The target was a bacterial YCII-related domain-containing protein.

Target sequence: MYYLLFYDYVEDILERRTPYRAEHLALAQAAHERGELLMVGALAEPVDGAVFIFKTESPEPIEAFVHNDPYVRHGLVTAWRIRPWTVVIGG

Starting minibinder sequence: SDEELVEELIEITRELMAIVSKEVDDEEDFDQLEMLAFKFFVEVVKWKLTKDPKMKKYFFKLVIQAFMVFYEKFIEIMEKEEAKKR

Here is the predicted structure of the unmutated complex.
Amino acid sequence: MYYLLFYDYVEDILERRTPYRAEHLALAQAAHERGELLMVGALAEPVDGAVFIFKTESPEPIEAFVHNDPYVRHGLVTAWRIRPWTVVIGG
Amino acid sequence: SDEELVEELIEITRELMAIVSKEVDDEEDFDQLEMLAFKFFVEVVKWKLTKDPKMKKYFFKLVIQAFMVFYEKFIEIMEKEEAKKR
């Protein structure tokens, strides 16, 4: 099943993420290498959120990713949500 | 235990990156430290997820090596920053 994970960021995310970005990227990289995370990017102009594309059997691995993410733990993510996603083209 | 050591290295790396974010102004030096910390955290996650005892020993060695590479560069750059203040 494909899922979208949406993050909403604090306004000063680019400045505040600097001590946490290495760990954040490593969690994403490892999820990608496991085949769970297919793609992630920050929204741009402005940078106020991110969209992750997951392919997992259930939302639980995605919830675990969120709870381990230093961006979430340190309050850089003001809201997050997981939505199942029906892929028509590109899946 | 190996688990206790890895948790200590994780906390140390988090603390050192907090120092880096405050003290290192040179963009190339910051990017290099960020990349080395990233490599360390990647090895940590691989080690945590590995179930095979042989591969777990292998990844544990990589965790230690990645930390040592990060830490040596951290010291080098922090000595450079200290020299600038003199």
């Amino acid at each position: 099943m494909y899922y979208l994970l949406f993050y909403d960021y604090v306004e000063d995310i680019l400045e505040r993420r600097t001590p946490y970005r290495a760990e954040h990227l490593a969690l994403a990289q490892a999820a990608h290498e496991r085949g769970e995370l297919l793609m992630v990017g920050a929204l741009a102009e402005p940078v106020d959120g991110a969209v992750f594309i997951f392919k997992t059997e259930s939302p639980e691995p995605i919830e675990a990713f969120v709870h381990n993410d230093p961006y979430v733990r340190h309050g850089l993510v003001t809201a997050w949500r997981i939505r199942p996603w029906t892929v028509v083209i590109g899946g | 235990s190996d688990e206790e050591l890895v948790e200590e290295l994780i906390e140390i790396t988090r603390e050192l990156m907090a120092i880096v974010s405050k003290e290192v102004d040179d963009e190339e030096d910051f990017d290099q430290l960020e990349m080395l910390a990233f490599k360390f955290f990647v090895e940590v996650v691989k080690w945590k997820l590995t179930k095979d005892p042989k591969m777990k020993k292998y990844f544990f060695k990589l965790v230690i090596q990645a930390f040592m590479v990060f830490y040596e560069k951290f010291i080098e750059i922090m000595e450079k920053e200290e020299a600038k203040k003199r």

All structures and binding outcomes described here were computed, and none was tested by experiment.

## Step 1: K46A

The change K46A, in the binder's second helix, was predicted to impair binding. Lys46 had only grazed the target's Glu33, and alanine made no lasting contact. Opposite charges attract even without close packing, so the lysine may have contributed more than its faint contact suggested.

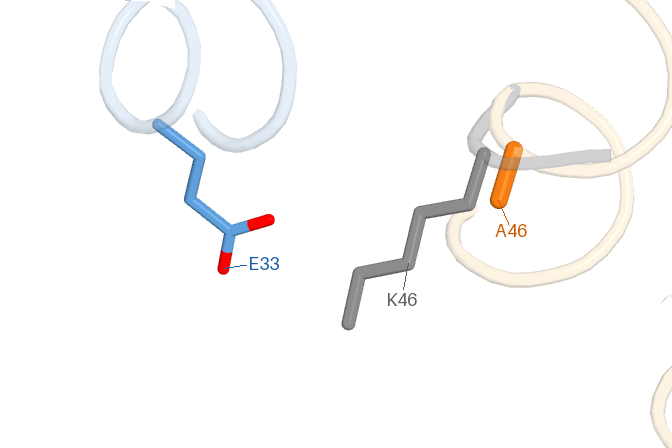
K46A near target Glu33, with the old side chain in gray, the new one in orange and target residues in blue. The close-ups each come from a single predicted structure, whose polar contacts are dashed; the text follows the consensus of the predictions, so the two can differ.

## Step 2: F30Y

F30Y, also in the second helix, was expected to hurt. Both phenylalanine and tyrosine rested against the target's Thr18, so the contacts did not explain the loss. The starting sequence remained the working design.

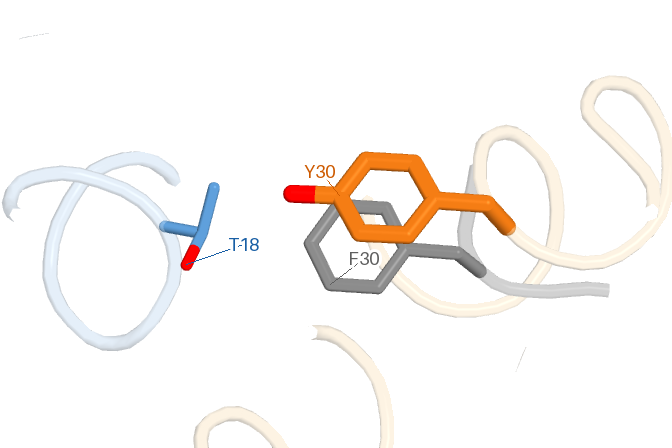
F30Y beside target Thr18.

## Step 3: F30Q+F41K

Predicted binding fell sharply with F30Q+F41K. Phe30 had covered the target's Thr18, and Phe41 had lain across its Ala22 and Glu23, but the variant could not be placed reliably. Trading both rings for flexible polar chains probably removed useful nonpolar surface, though the cost could not be divided between them.

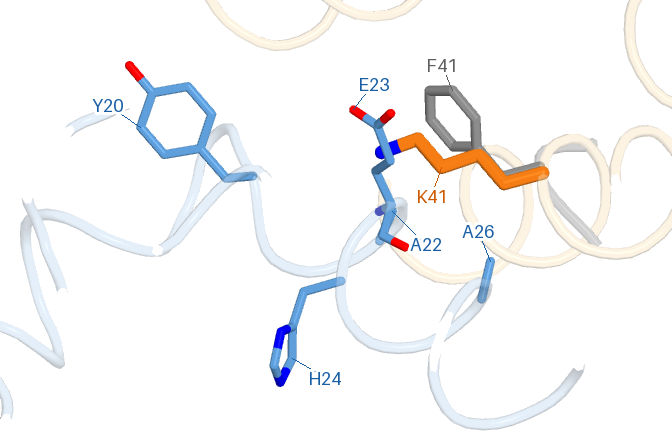
F41K laid onto the earlier pose, near target Ala22, Glu23 and Ala26.

## Step 4: R14F+F30A

R14F+F30A was expected to hurt badly. Arg14, in the binder's first helix, had formed a salt bridge with the target's Glu23, which phenylalanine could not do, while alanine at position 30 offered little to cover Thr18. No dependable arrangement of the complex emerged, and either change could have been responsible.

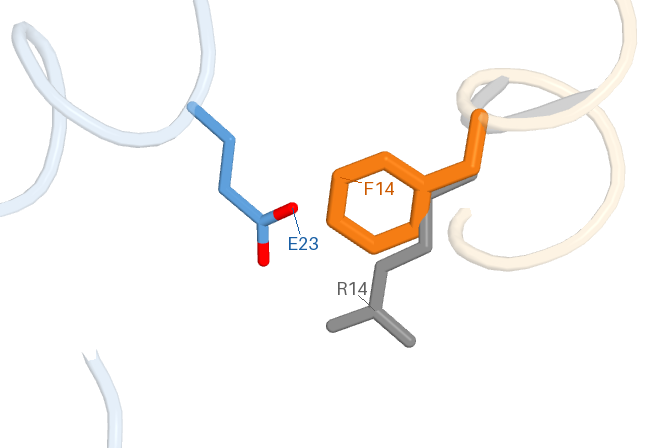
R14F laid onto the earlier pose, beside target Glu23.

## Step 5: M17L

M17L, in the first helix, was predicted to improve binding. Like methionine, leucine sat against the target's Pro19. Around it, the binder's Arg14 gained packing with Pro19 and Tyr20, while Ser21 lost touch with Pro19, and Glu34 and Phe38 with the target's Ala22. The less flexible leucine may have fitted the proline ring better and let the helix settle differently. This variant became the working design.

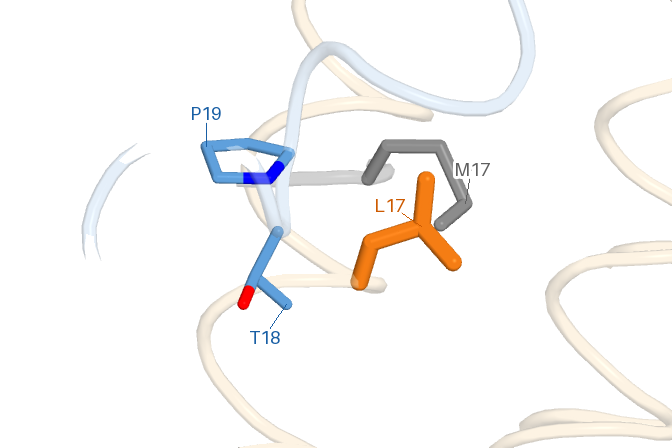
M17L beside target Thr18 and Pro19.

## Step 6: A37F

A large loss of predicted binding followed A37F. Ala37, in the second helix, had just brushed the target's Ala22, and with phenylalanine there the binder's position became uncertain. The gap was probably too narrow for a ring.

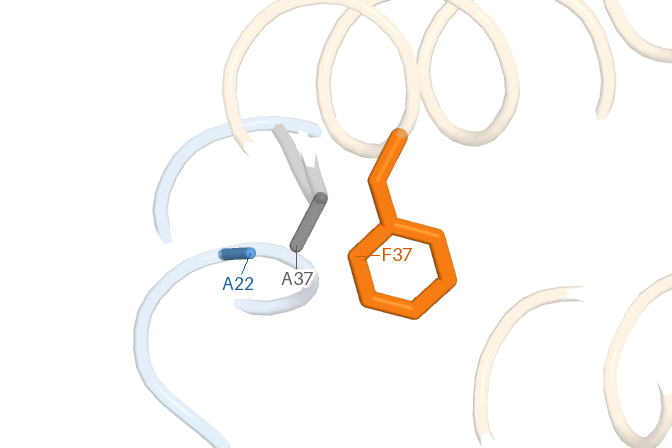
A37F opposite target Ala22.

## Step 7: R14N+F30L

R14N+F30L was predicted to impair binding severely. Asn14 hydrogen-bonded to the target's Glu23 but lacked arginine's charge and its packing with Pro19 and Tyr20. Leu30 kept no steady hold on Thr18, although the binder's Ala18 now met Pro19. Both replacements seemed too short for the roles they inherited.

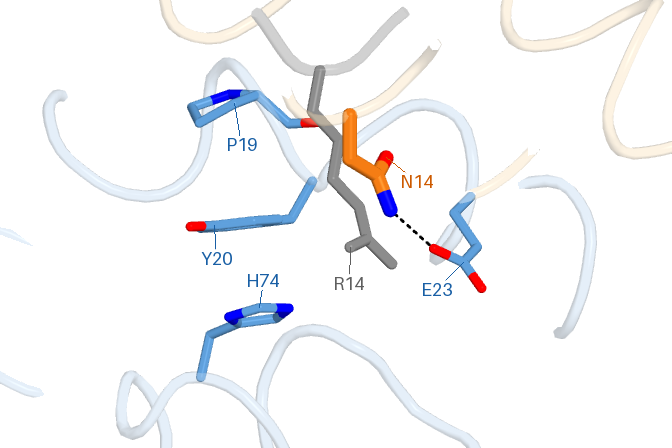
R14N among target Pro19, Tyr20, Glu23 and His74.

## Step 8: L17I+A37V

The pair L17I+A37V was expected to hurt considerably. Ile17 still lay against the target's Pro19, and Val37 met Ala22 more fully than alanine had, so lost contacts were not the explanation. Both new residues branch close to the backbone, which suits helices less well and may have strained the fit.

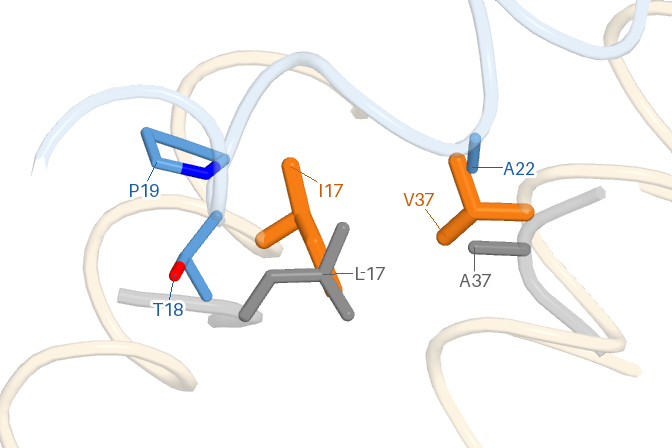
L17I+A37V with target Thr18, Pro19 and Ala22.

## Step 9: I10L+E34A

With I10L+E34A, binding was predicted to be far weaker. Ile10, in the first helix, had only skimmed the target's Glu23, whereas Glu34, in the second, had both leaned on Arg21 and formed a salt bridge with it. The variant had no reliable placement. Losing that bridge was the likelier cause, although I10L was never tried alone.

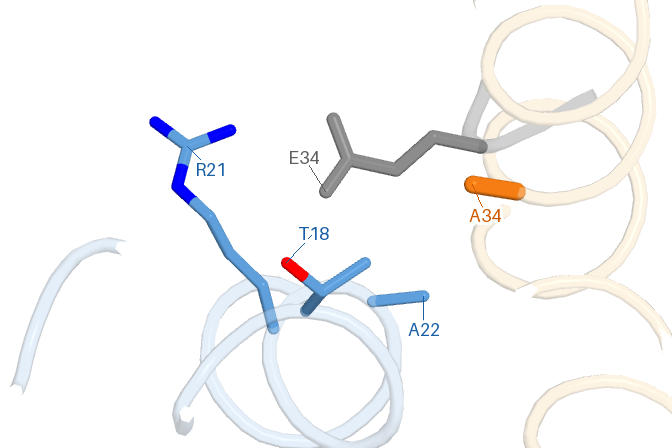
E34A near target Thr18, Arg21 and Ala22.

## Step 10: R14M+E34D

R14M+E34D was expected to do substantial harm, and the modelled complex became uncertain. Methionine kept much of Arg14's length but had no charge for the target's Glu23. Aspartate kept Glu34's charge but had less reach toward Arg21. Both salt bridges may therefore have been compromised at once.

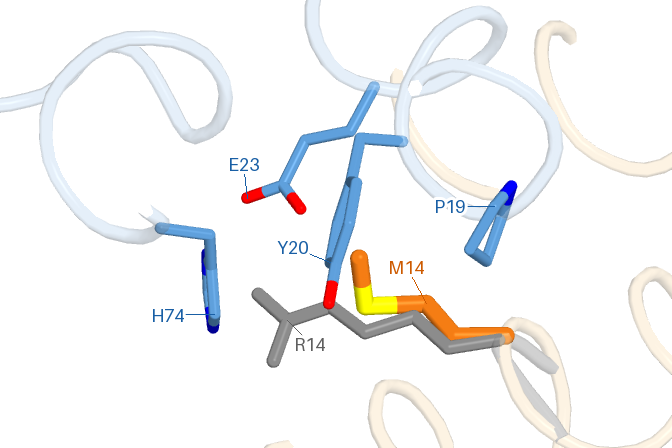
R14M laid onto the earlier pose, among target Pro19, Tyr20, Glu23 and His74.

## Step 11: R14F+F41L

R14F+F41L was predicted to impair binding greatly. Phenylalanine at position 14 again offered no polar partner for the target's Glu23, and leucine had less surface than Phe41 to spread over Ala22 and Glu23. Without a trustworthy structure, neither explanation could be singled out.

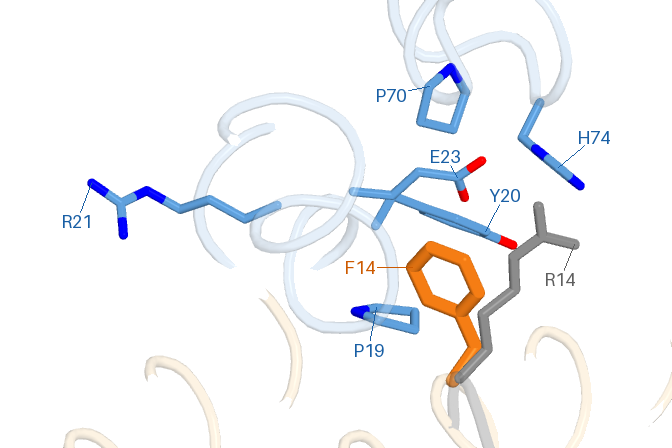
R14F laid onto the earlier pose, near target Pro19, Tyr20, Glu23 and His74.

## Step 12: E34R

On its own, E34R was expected to hurt severely. It put a positive charge where the binder's Glu34 had paired with the target's Arg21, and the binder no longer settled into a convincing position. Attraction had presumably turned into repulsion, the clearest sign that this site preferred an acid.

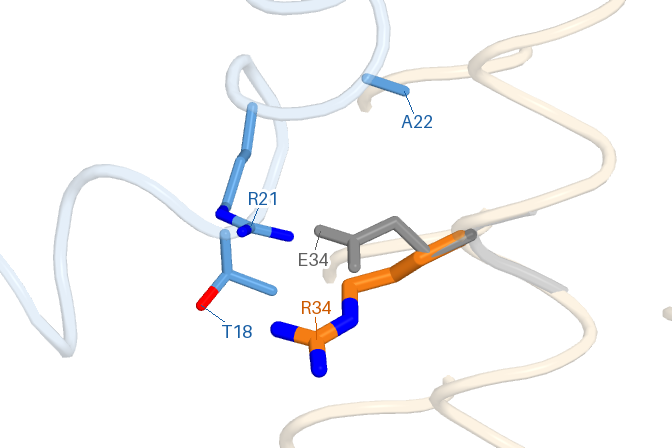
E34R laid onto the earlier pose, near target Thr18, Arg21 and Ala22.

## Step 13: L17W+E34L

Binding was predicted to suffer heavily from L17W+E34L. Tryptophan brought a much larger side chain to the spot where Leu17 had met the target's Pro19, and leucine at position 34 could not form a salt bridge with Arg21. The geometry was unresolved, leaving crowding and lost charge pairing both plausible.

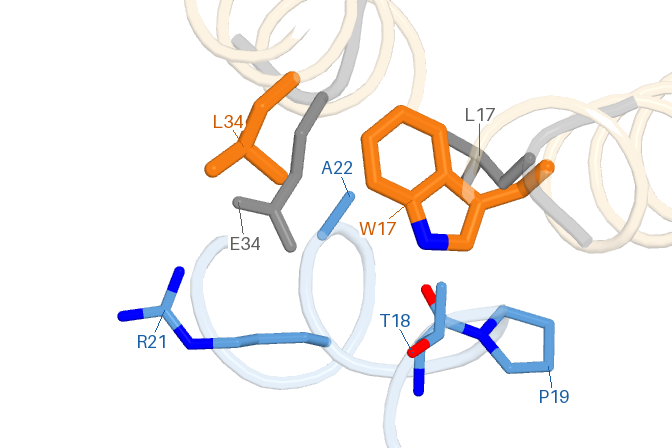
L17W+E34L laid onto the earlier pose, with target Thr18, Pro19, Arg21 and Ala22.

## Step 14: L17V+F38L

L17V+F38L was predicted to impair binding. Val17 touched the target's Thr18 instead of Pro19, and the binder's Ser21 lost its contact with Thr18. In the second helix, Leu38 retained Phe38's contacts with the target's Leu25 and Ala26 but missed Gln29. The smaller side chains apparently preserved the nonpolar character while covering the surface less well.

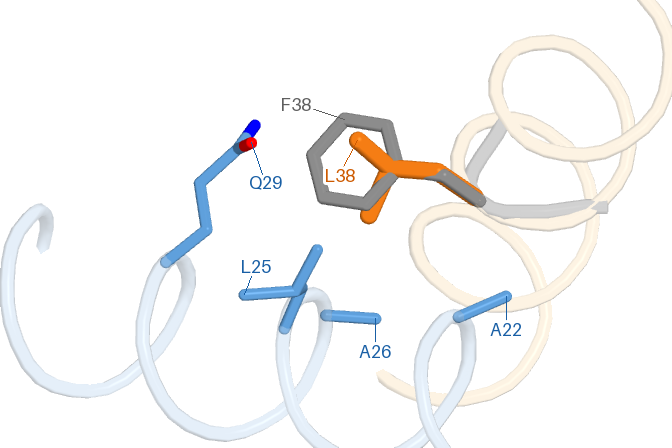
F38L beside target Ala22, Leu25, Ala26 and Gln29.

## Step 15: L17F+E34F

L17F+E34F was expected to hurt markedly. Phe34 spread over the target's Arg21, Ala22 and Leu25 but gave up the salt bridge, and Phe17 only grazed Thr18 and Pro19. The binder's Arg14 left Pro19 and Tyr20 and came near the target's like-charged Arg73. Added packing, including binder Ala18 against Pro19 and binder Leu49 against Arg34, evidently did not compensate.

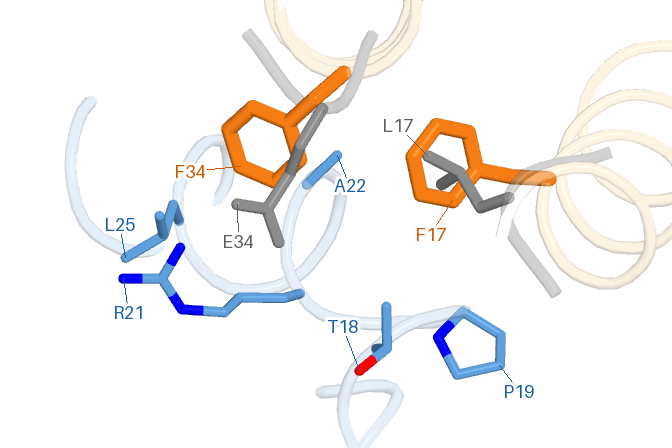
L17F+E34F with target Thr18, Pro19, Arg21, Ala22 and Leu25.

## Step 16: R14D

The change R14D was predicted to impair binding strongly. Asp14 still touched the target's Tyr20, but it lost Pro19 and set a negative charge beside Glu23, where arginine had formed a salt bridge. Repulsion and shorter reach were the probable causes. The M17L variant remained the working design.

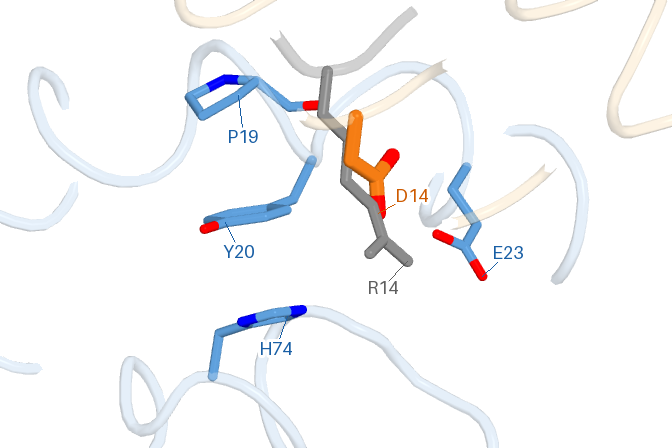
R14D among target Pro19, Tyr20, Glu23 and His74.

## Step 17: R14Y+D29A

R14Y+D29A was expected to help. Tyr14 kept the packing with the target's Pro19 and Tyr20, extended it to Glu23 and His74, and replaced the salt bridge to Glu23 with a hydrogen bond. The binder's Ala18 gained contact with Pro19, while Ser21 left Thr18. Position 29, in the second helix, made no steady target contact before or after.

Tyrosine's combination of a broad ring and a hydroxyl was a plausible source of the gain, but the changes were never separated, and alanine may have steadied its helix. Both were carried into the working design.

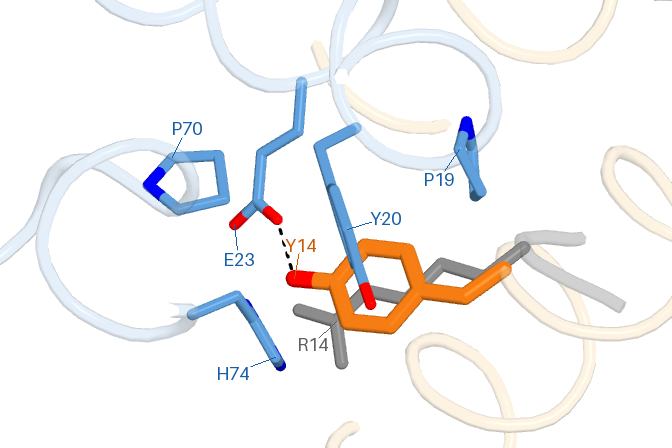
R14Y among target Pro19, Tyr20, Glu23, Pro70 and His74.

## What the predictions favored

The best design overall carried R14Y+M17L+D29A. It had a confidently modelled interface and was predicted to bind far better than the starting design.

Final sequence: SDEELVEELIEITYELLAIVSKEVDDEEAFDQLEMLAFKFFVEVVKWKLTKDPKMKKYFFKLVIQAFMVFYEKFIEIMEKEEAKKR

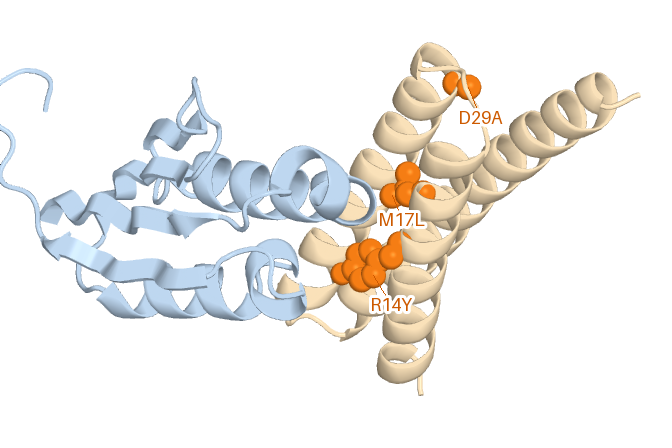
The whole final complex, with the target in pale blue, the binder in pale orange and side chains differing from the start as orange spheres.

On the binder's first helix, the predictions favored a side chain at position 14 that could both pack against the target's Pro19 and Tyr20 and donate a hydrogen bond to Glu23. Arginine did this, and tyrosine also reached His74. Leucine was preferred at position 17, sharing Pro19 with Ala18.

On the second helix, they favored glutamate at position 34 opposite the target's Arg21, and a small alanine at position 37 facing Ala22. Phenylalanines covered the rest: Phe30 on Thr18, Phe38 on Leu25, Ala26 and Gln29, and Phe41 on Ala22 and Glu23. Lys46 was worth keeping despite its marginal contact.

The predictions most clearly disfavored like charges facing Glu23 or Arg21 and bulk at position 37, with a smaller penalty for tyrosine at position 30. Shrinking the phenylalanines or replacing Leu17 also fared poorly, although that evidence came only from combined changes.